Interviewer: The target is a flavin reductase family protein from Streptomyces: MSGTRLAATALRADAFRDALARYPAGVVVVTTSCQGRRAAVIIASFTSASLDPPLISYCLKKDSSSGSALIESEWFAVNFLSDSQSDVAAGCSRSDVDRFSVAGVWSTGSHGLPFLEGATVHLMCRRERVIEVGDHFLIVGAVADVRVTENRNPLLCCRRSYAGVEKTMSRNQRTI

The starting binder is a nanobody, numbered sequentially along its chain: EVQLVESGGGLVQAGGSLRLSCVASGISISGRLMAWYRQPPGNERDWVATISSGGTSYADSVKGRFTVSRDNAKNTLYLQMNSLEPEDTATYYCWDGNELIWGQGTLVTVSS

Here is the predicted structure of the unmutated complex.
Amino acid sequence: MSGTRLAATALRADAFRDALARYPAGVVVVTTSCQGRRAAVIIASFTSASLDPPLISYCLKKDSSSGSALIESEWFAVNFLSDSQSDVAAGCSRSDVDRFSVAGVWSTGSHGLPFLEGATVHLMCRRERVIEVGDHFLIVGAVADVRVTENRNPLLCCRRSYAGVEKTMSRNQRTI
Amino acid sequence: EVQLVESGGGLVQAGGSLRLSCVASGISISGRLMAWYRQPPGNERDWVATISSGGTSYADSVKGRFTVSRDNAKNTLYLQMNSLEPEDTATYYCWDGNELIWGQGTLVTVSS
Repeated sequence: MSGTRLAATALRADAFRDALARYPAGVVVVTTSCQGRRAAVIIASFTSASLDPPLISYCLKKDSSSGSALIESEWFAVNFLSDSQSDVAAGCSRSDVDRFSVAGVWSTGSHGLPFLEGATVHLMCRRERVIEVGDHFLIVGAVADVRVTENRNPLLCCRRSYAGVEKTMSRNQRTI
Repeated sequence: EVQLVESGGGLVQAGGSLRLSCVASGISISGRLMAWYRQPPGNERDWVATISSGGTSYADSVKGRFTVSRDNAKNTLYLQMNSLEPEDTATYYCWDGNELIWGQGTLVTVSS
């Protein structure tokens, strides 16, 4: 009953961040266009939320310097990065430059949405719900369109480093 | 249909105070996620403060100077702004996180 609240007041922030950094996650860039201004936010908290209706979610810091556009705009894109796009992930972490000019090749799709060329998956989403979760908003999006590009491997994030799929699991079948 | 109407903006000297109001219609504001944002001239909207059933939270730049509150009987959200600085000059917007709607904004100008 009391564990999370008591643990949160005693838990060092750097210890918690270090623990979370060890969880492997797919890397996405969430993009939108607000009155002709493009925004991009790198996200490691993306997840599916529902198959019917098709919903996804991600967490956005309340004070994100790029993130207010995602609160203002009804539509957004989710770009699943490929393992050849760690430079795009690095570029989208910078807060004082035009993130679209630093790395990656971007096209404009429906609703003015920026889409990253070379991403493994593109989702076109309409924002459905915003839920307050501590210092973040949890954003729920309804998926209106999906595009999958074959023969691309995903970019992963683990231990504050980018990684790809390293090896195939060995099959250990033995007969007696 | 849901509407949010902000008021209480104006010109104020640095160090002064203002109270902004956001009157809601078409919803009850009780317990809802609501926020104040502000848009300085020529800039993006910035998050200022949030109120929800879990309490209140504030951007670092306004913490200790601004207080968000609500009066459920009047269906009105407030932003009390004290110790105003020229950097607080902006159009202030009320936002409802459940309907995902914005008010039209009220301009606050802080002169030195």

Designer: Every structure and binding effect here is predicted by computation, not measured.

Interviewer: The first step makes Thr50Pro, Ser52Val and Ser57Phe in the binder's CDR2, and Trp95Arg in CDR3. True or false: this variant is predicted to bind less tightly than its parent, the starting design.

Designer: True, far less tightly, so the parent stays. In the parent, Ser52 hydrogen-bonds to target Glu132 and Ser57 to target Lys62, while Thr50 brushes both. Trp95 rests against the target's Ile71, Val130 and Phe137. The variant cannot be placed reliably, plausibly because it removes bonding hydroxyls and puts a charge on a hydrophobic patch.

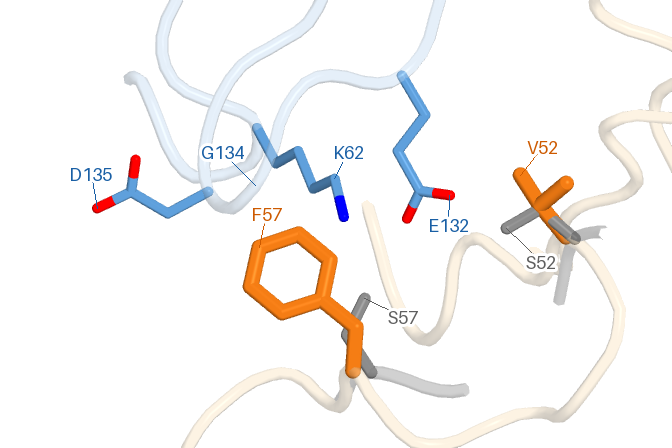
Ser57Phe and Ser52Val are overlaid on the parent's pose near target Lys62 and Glu132, with old side chains gray, new ones orange and target residues blue. In every panel, a dashed line is a polar contact in that particular model; some don't hold up in repeat predictions, and the text doesn't count them.

Interviewer: Tell me whether Thr50Asn with Leu100Thr gains or loses predicted affinity.

Designer: It gains, and becomes the parent. Where Thr50 only grazes the target, the Asn50 amide hydrogen-bonds to target Lys62 and Glu132. In CDR3, Leu100 lies against target Arg127 and Val130; threonine gives up the valine but adds a hydrogen bond to the arginine. Binder Trp47 also takes over from Trp95 against target Phe137. Either substitution could account for the gain.

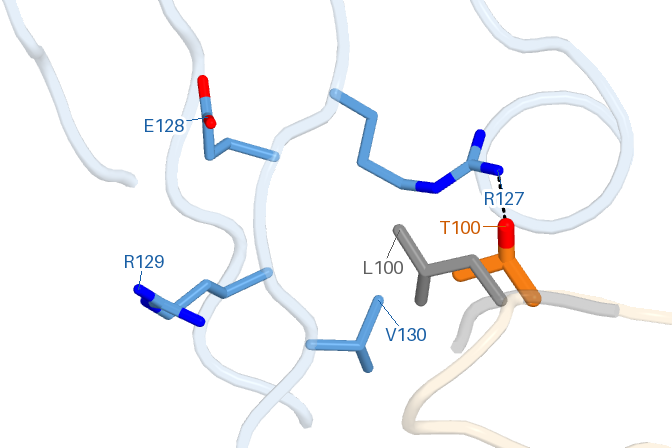
Leu100Thr is shown beside target Arg127 and Val130.

Interviewer: Do Leu33Gly and Asn50Pro undermine what the parent already does well?

Designer: Yes, predicted binding falls sharply, and neither is kept. Leu33, in CDR1, leans on target Glu132 and Phe137, and glycine has no side chain to fill that space. Proline cannot reproduce the hydrogen bonds of Asn50 and may distort the backbone. These are inferences, since no trustworthy complex emerges.

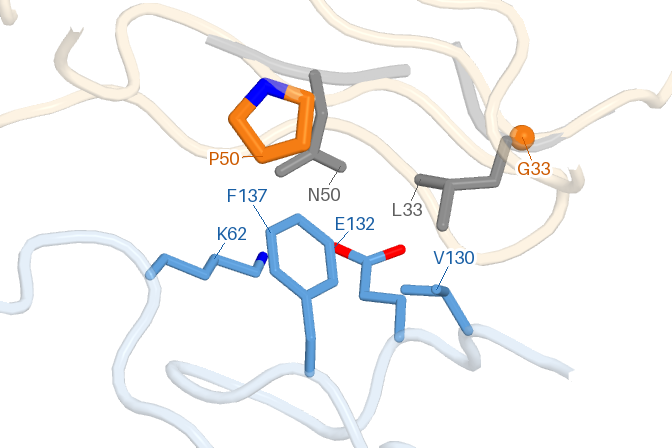
Asn50Pro and Leu33Gly are overlaid on the parent's pose near target Lys62, Glu132 and Phe137.

Interviewer: I'm curious whether Gly31Asp, Gly54His and Thr100Leu leave the target bound more firmly.

Designer: Yes, more firmly in the prediction, and all three carry forward. Leu100 trades threonine's hydrogen bond to target Arg127 for renewed hydrophobic contact with target Val130. His54, in CDR2, just reaches target Glu132, where glycine has no lasting contact. Position 31, in CDR1, has none in either form. The nonpolar contact may help, but its share isn't isolated.

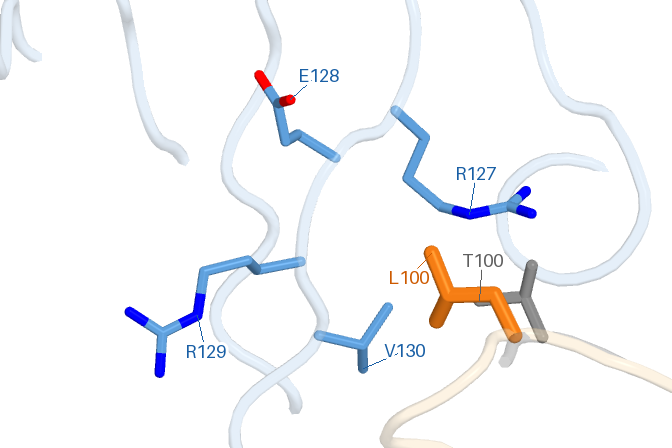
Thr100Leu is shown with target Arg127 through Val130.

Interviewer: Do Ser28Thr, Asp31Gly, Arg32Asn and Asn50Thr help or hurt?

Designer: They help predicted binding, giving a new parent. The three CDR1 positions make no persistent contact before or after. Thr50 surrenders asparagine's hydrogen bonds to target Lys62 and Glu132. Binder Tyr37 settles against target Ser68, while binder Trp47 leaves target Phe137. These contacts don't readily explain the improvement.

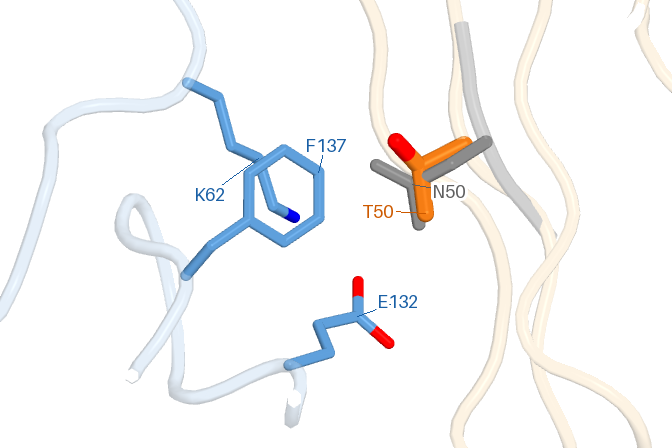
Asn50Thr is shown among target Lys62, Glu132 and Phe137.

Interviewer: True or false: with Ser57Gly, Gly97Val and Leu100Tyr, modelled binding is less tight than the parent's.

Designer: True, by a wide margin, so the parent stands. In CDR3, Gly97 only skims target Val130, whereas valine presses against it and makes a backbone hydrogen bond to target Arg127. Tyr100 exchanges leucine's contact with target Val130 for target Glu74 and Arg127, and binder Thr50 and Asn98 gain hydrogen bonds too. But Gly57 loses the bond to target Lys62, Trp95 leaves target Val130 and Phe137, and binder Trp102 leaves target Ile71. The lost contacts seem to matter more than the new ones.

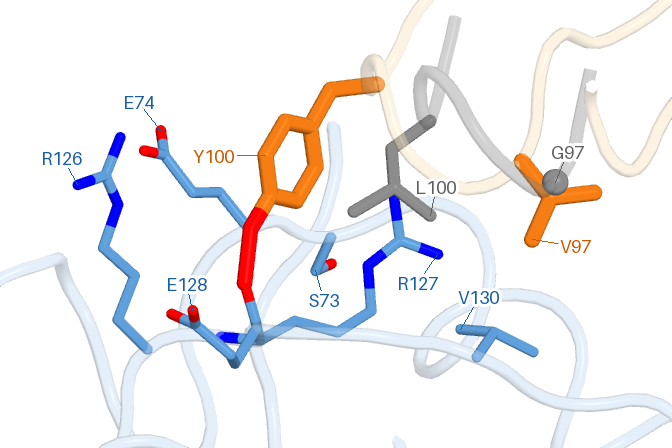
Leu100Tyr and Gly97Val are shown with target Glu74, Arg127 and Val130.

Interviewer: Tell me whether Thr28Ser with Thr50Asn gains or loses affinity.

Designer: It loses predicted affinity and is set aside. Position 28 still has no stable contact. Asn50 turns threonine's light touch into hydrogen bonds with target Lys62 and Glu132, and binder Trp47 gains target Phe137. However, Trp47 loses target Asp63, and binder Tyr37 loses target Ser68. Extra hydrogen bonds need not improve the whole interface.

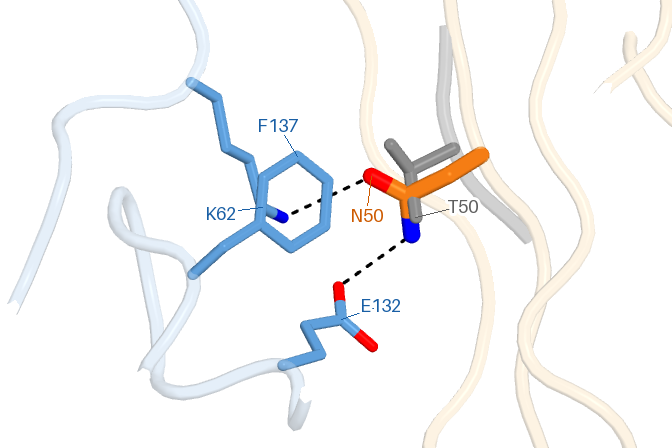
Thr50Asn is shown near target Lys62, Glu132 and Phe137.

Interviewer: Does Thr50Asn undermine the parent when paired with Gly31Asp?

Designer: No, it keeps pace in the prediction, and the parent is retained. Asp31, like glycine, finds no regular partner. Asn50 makes the same hydrogen bonds and binder Tyr37 again loses target Ser68, but Trp47 keeps target Asp63. This variant differs from the step four design only by Thr28 and Asn32, which suggests that pair contributes to the gain in step five.

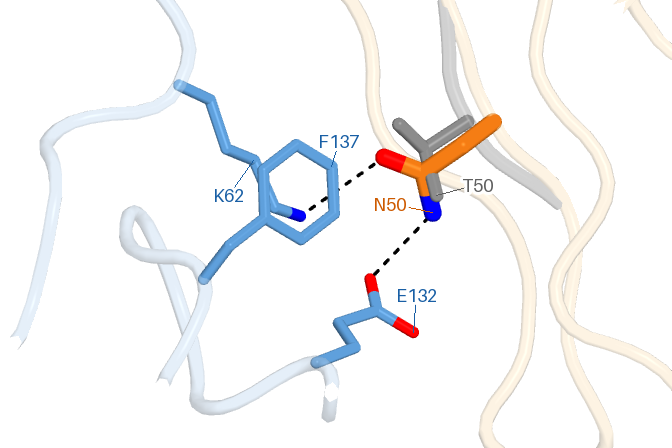
Target Lys62, Glu132 and Phe137 are drawn around Thr50Asn.

Interviewer: I'd like to know whether Thr50Ile, Ser52Lys, Ser57Phe and Leu100Gly leave the target held more firmly.

Designer: No, much less firmly by prediction, so they are dropped. Lys52 might seem a match for target Glu132, but it also brings positive charge near target Lys62. Both serine hydroxyls disappear, the lightly touching Thr50 turns nonpolar, and Gly100 cannot cover target Val130 as leucine does. With no dependable binding geometry, the cause stays uncertain.

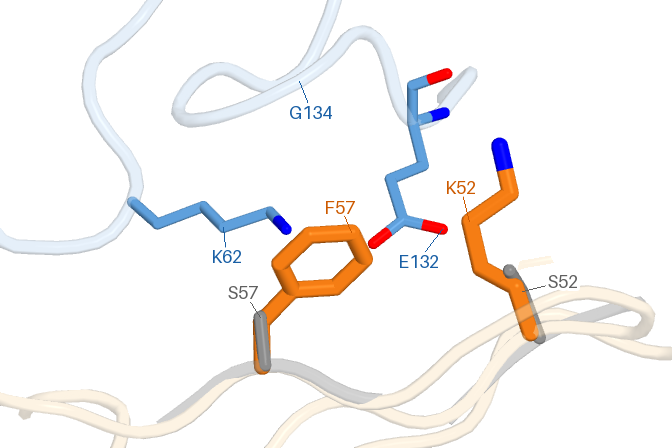
Ser57Phe and Ser52Lys are superimposed on the parent's pose beside target Lys62 and Glu132.

Interviewer: Do Thr50Leu, Ser57Asp and Leu100Glu help or hurt?

Designer: They hurt predicted binding badly, leaving no convincing arrangement, and the parent stays. Aspartate could in principle pair with target Lys62, as Ser57 does. But Leu50 puts a larger, greasy group where threonine skirts charged residues, and Glu100 offers a charge to target Val130 in place of a hydrocarbon. Any of them could be responsible.

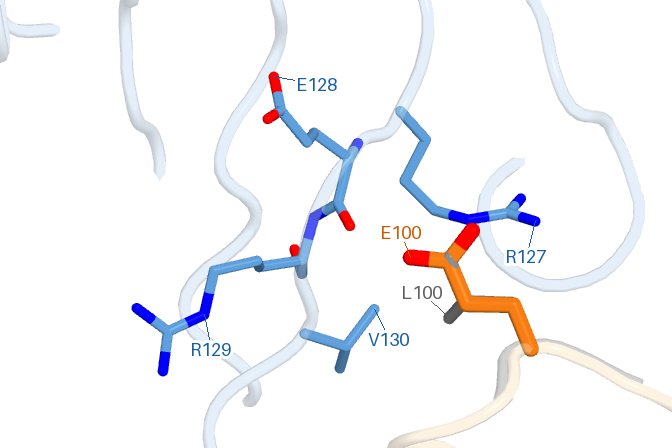
Leu100Glu is laid onto the parent's pose by target Arg127 and Val130.

Interviewer: True or false: Leu33Lys with Gly97Ala is expected to bind less tightly.

Designer: True, far less tightly, and it is discarded. Lysine might complement target Glu132, but probably suits target Phe137, the other neighbour of Leu33, poorly. Alanine adds a methyl where Gly97 just meets target Val130. The variant's position is too uncertain to confirm either effect.

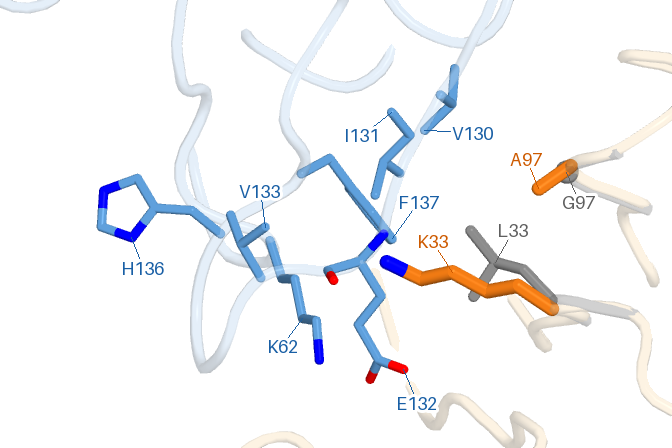
Leu33Lys and Gly97Ala are overlaid on the parent's pose near target Val130, Glu132 and Phe137.

Interviewer: Tell me whether Ser52Val, Ser57Arg, Gly97Tyr and Leu100Gly together gain or lose affinity.

Designer: They lose a great deal of predicted affinity, so none is kept. Valine cannot make serine's hydrogen bond to target Glu132, and Arg57 may repel target Lys62, the other serine's partner. Beside target Val130, a large ring replaces glycine while leucine's side chain vanishes. No clear binding mode remains.

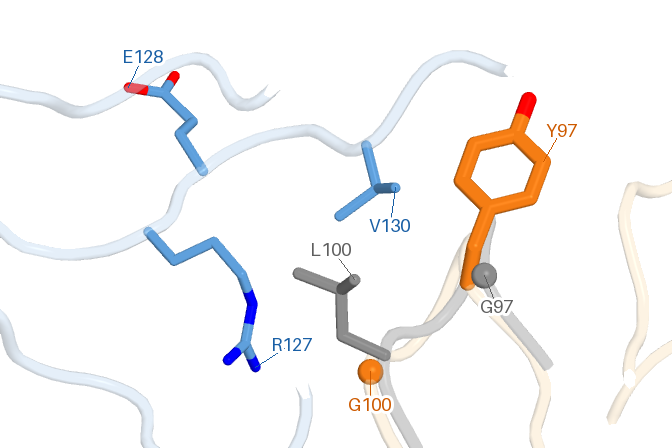
Gly97Tyr and Leu100Gly are placed on the parent's pose with target Arg127, Glu128 and Val130.

Interviewer: Do Thr50Tyr, Ser52Tyr, Ser57His and Leu100Tyr undermine the parent's predicted binding?

Designer: Yes, severely, and the parent remains. Rings replace three small hydroxyl-bearing residues around target Lys62 and Glu132, and another replaces the leucine on target Val130. Crowding and lost hydrogen bonds are reasonable guesses, though there is no reliable complex to inspect.

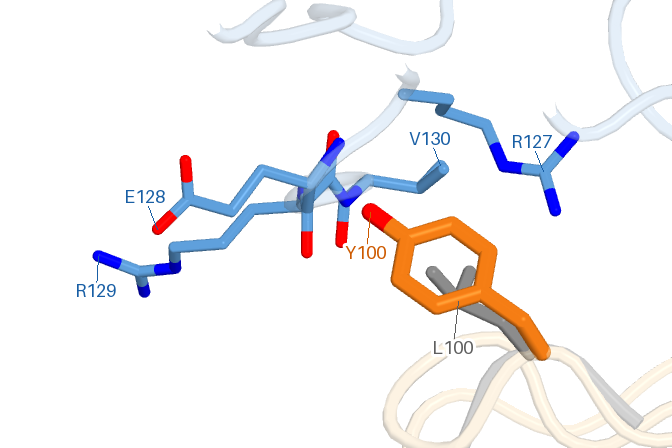
Leu100Tyr is superimposed on the parent's pose alongside target Arg127 through Val130.

Interviewer: I'm curious whether Thr50Asn with Ser52Phe gives a firmer hold.

Designer: No, the computed hold is far weaker, with no settled placement, and the pair is dropped. Asn50 in place of the lightly touching threonine is tolerated in other variants, so suspicion falls on Phe52. It replaces a small hydrogen-bond donor to target Glu132 with a bulky nonpolar ring.

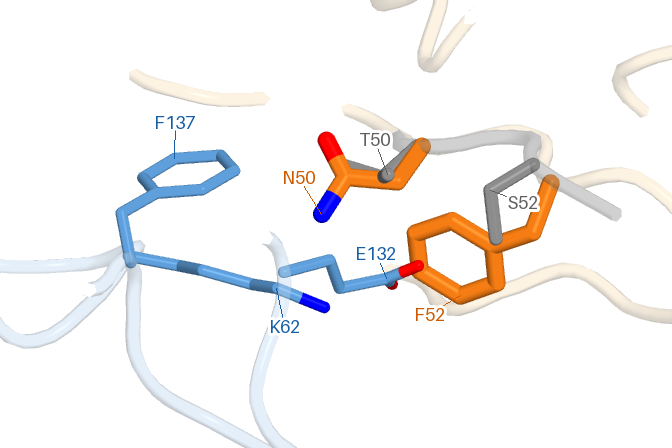
Ser52Phe and Thr50Asn are laid onto the parent's pose near target Lys62, Glu132 and Phe137.

Interviewer: Do Thr50Gln, Trp95Arg and Leu100Glu help or hurt?

Designer: They hurt greatly in the prediction, so the parent is unchanged. Gln50 lengthens a residue with only marginal contact. Trp95 covers target Ile71, Val130 and Phe137, with Leu100 joining it on Val130. Charged replacements would be costly to bury there, which may be why no credible complex forms.

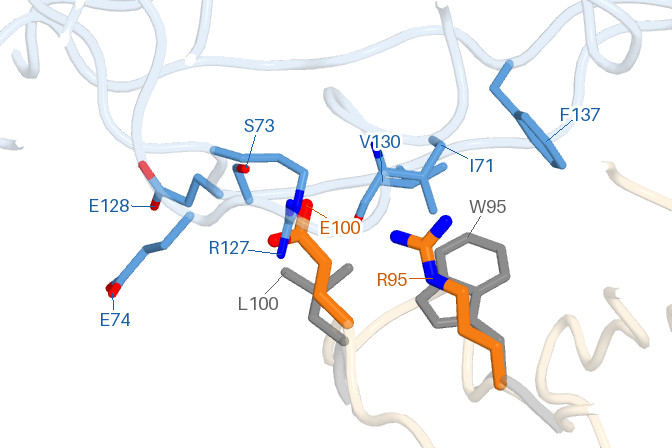
Trp95Arg and Leu100Glu are overlaid on the parent's pose with target Ile71, Arg127, Val130 and Phe137.

Interviewer: True or false: Leu33Phe, Thr50Ile, Ser52Gln and Leu100Phe weaken predicted binding.

Designer: True, drastically, and none carries forward. The phenylalanines keep the leucines' hydrophobic character beside target Phe137 and Val130, but change their shape. Gln52 is longer than the serine that bonds to target Glu132, and Ile50 enlarges the threonine nearby. Poor fit is plausible, although the geometry is unresolved.

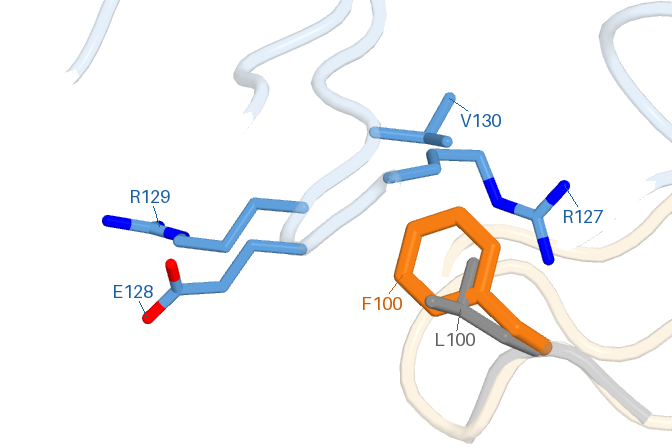
Leu100Phe is placed on the parent's pose beside target Arg127 and Val130.

Interviewer: Tell me whether Thr50Ser, Ser52Pro, Gly97Asn and Leu100Ile gain or lose affinity.

Designer: They lose predicted affinity heavily, and the parent stays. Ser50 and Ile100 look conservative, but Pro52 removes the hydroxyl that bonds to target Glu132 and constrains CDR2. Asn97 adds a polar group where glycine skims target Val130, next to the Leu100 contact. The placement is doubtful, and the effects can't be separated.

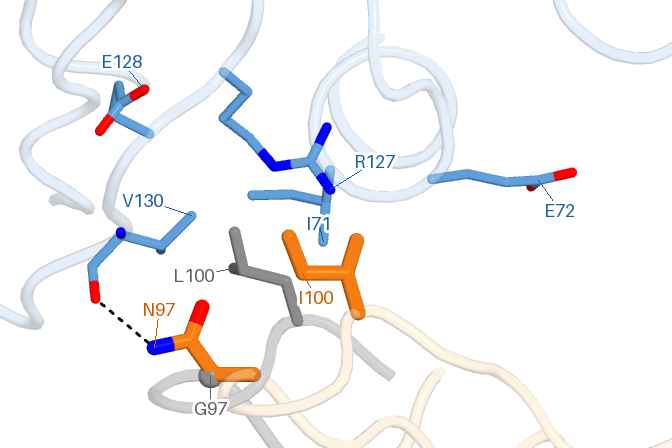
Leu100Ile and Gly97Asn are shown with target Ile71, Arg127 and Val130.

Interviewer: Which design is best overall?

Designer: The one from step five, predicted to bind far better than the start: EVQLVESGGGLVQAGGSLRLSCVASGITISGNLMAWYRQPPGNERDWVATISSHGTSYADSVKGRFTVSRDNAKNTLYLQMNSLEPEDTATYYCWDGNELIWGQGTLVTVSS

Its net substitutions are Ser28Thr, Arg32Asn and Gly54His. Its interface is modelled with confidence, yet none of these is a main contact, so their benefit may be indirect.

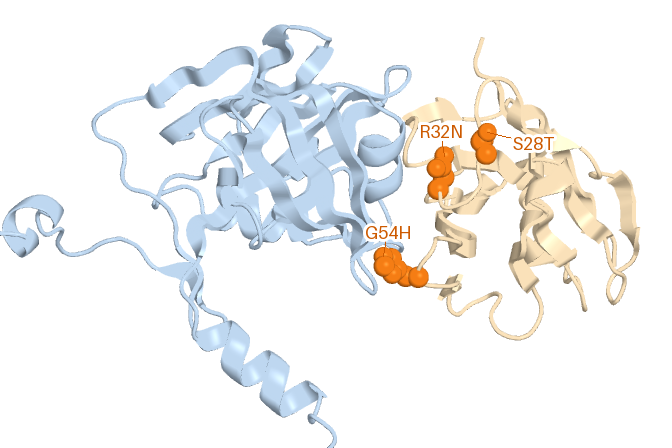
The final complex shows the target in pale blue and the binder in pale orange, with side chains that differ from the start as orange spheres.

Interviewer: What does this target want from a binder?

Designer: The predictions favor hydrophobic cover for target Ile71, Val130 and Phe137, supplied by binder Trp95, Leu33, Leu100 and Trp102. Beside that patch they favor small polar residues, Ser52 for target Glu132 and Ser57 for target Lys62, with threonine or asparagine at binder position 50.

The framework contributes too, though no step substitutes it. Binder Glu44 and Arg45 form salt bridges with target Arg37 and Glu72, respectively. Binder Trp47 lies against target Lys62 and Asp63, and binder Tyr37 against target Ser68 and Ile71.

The predictions disfavor variants that put charge at binder positions 33, 95 or 100, replace Ser52 or Ser57, introduce proline into CDR2, or enlarge Gly97. Those substitutions always come with others, so each warning is an inference. The favored design keeps the central contacts and varies the loop positions around them.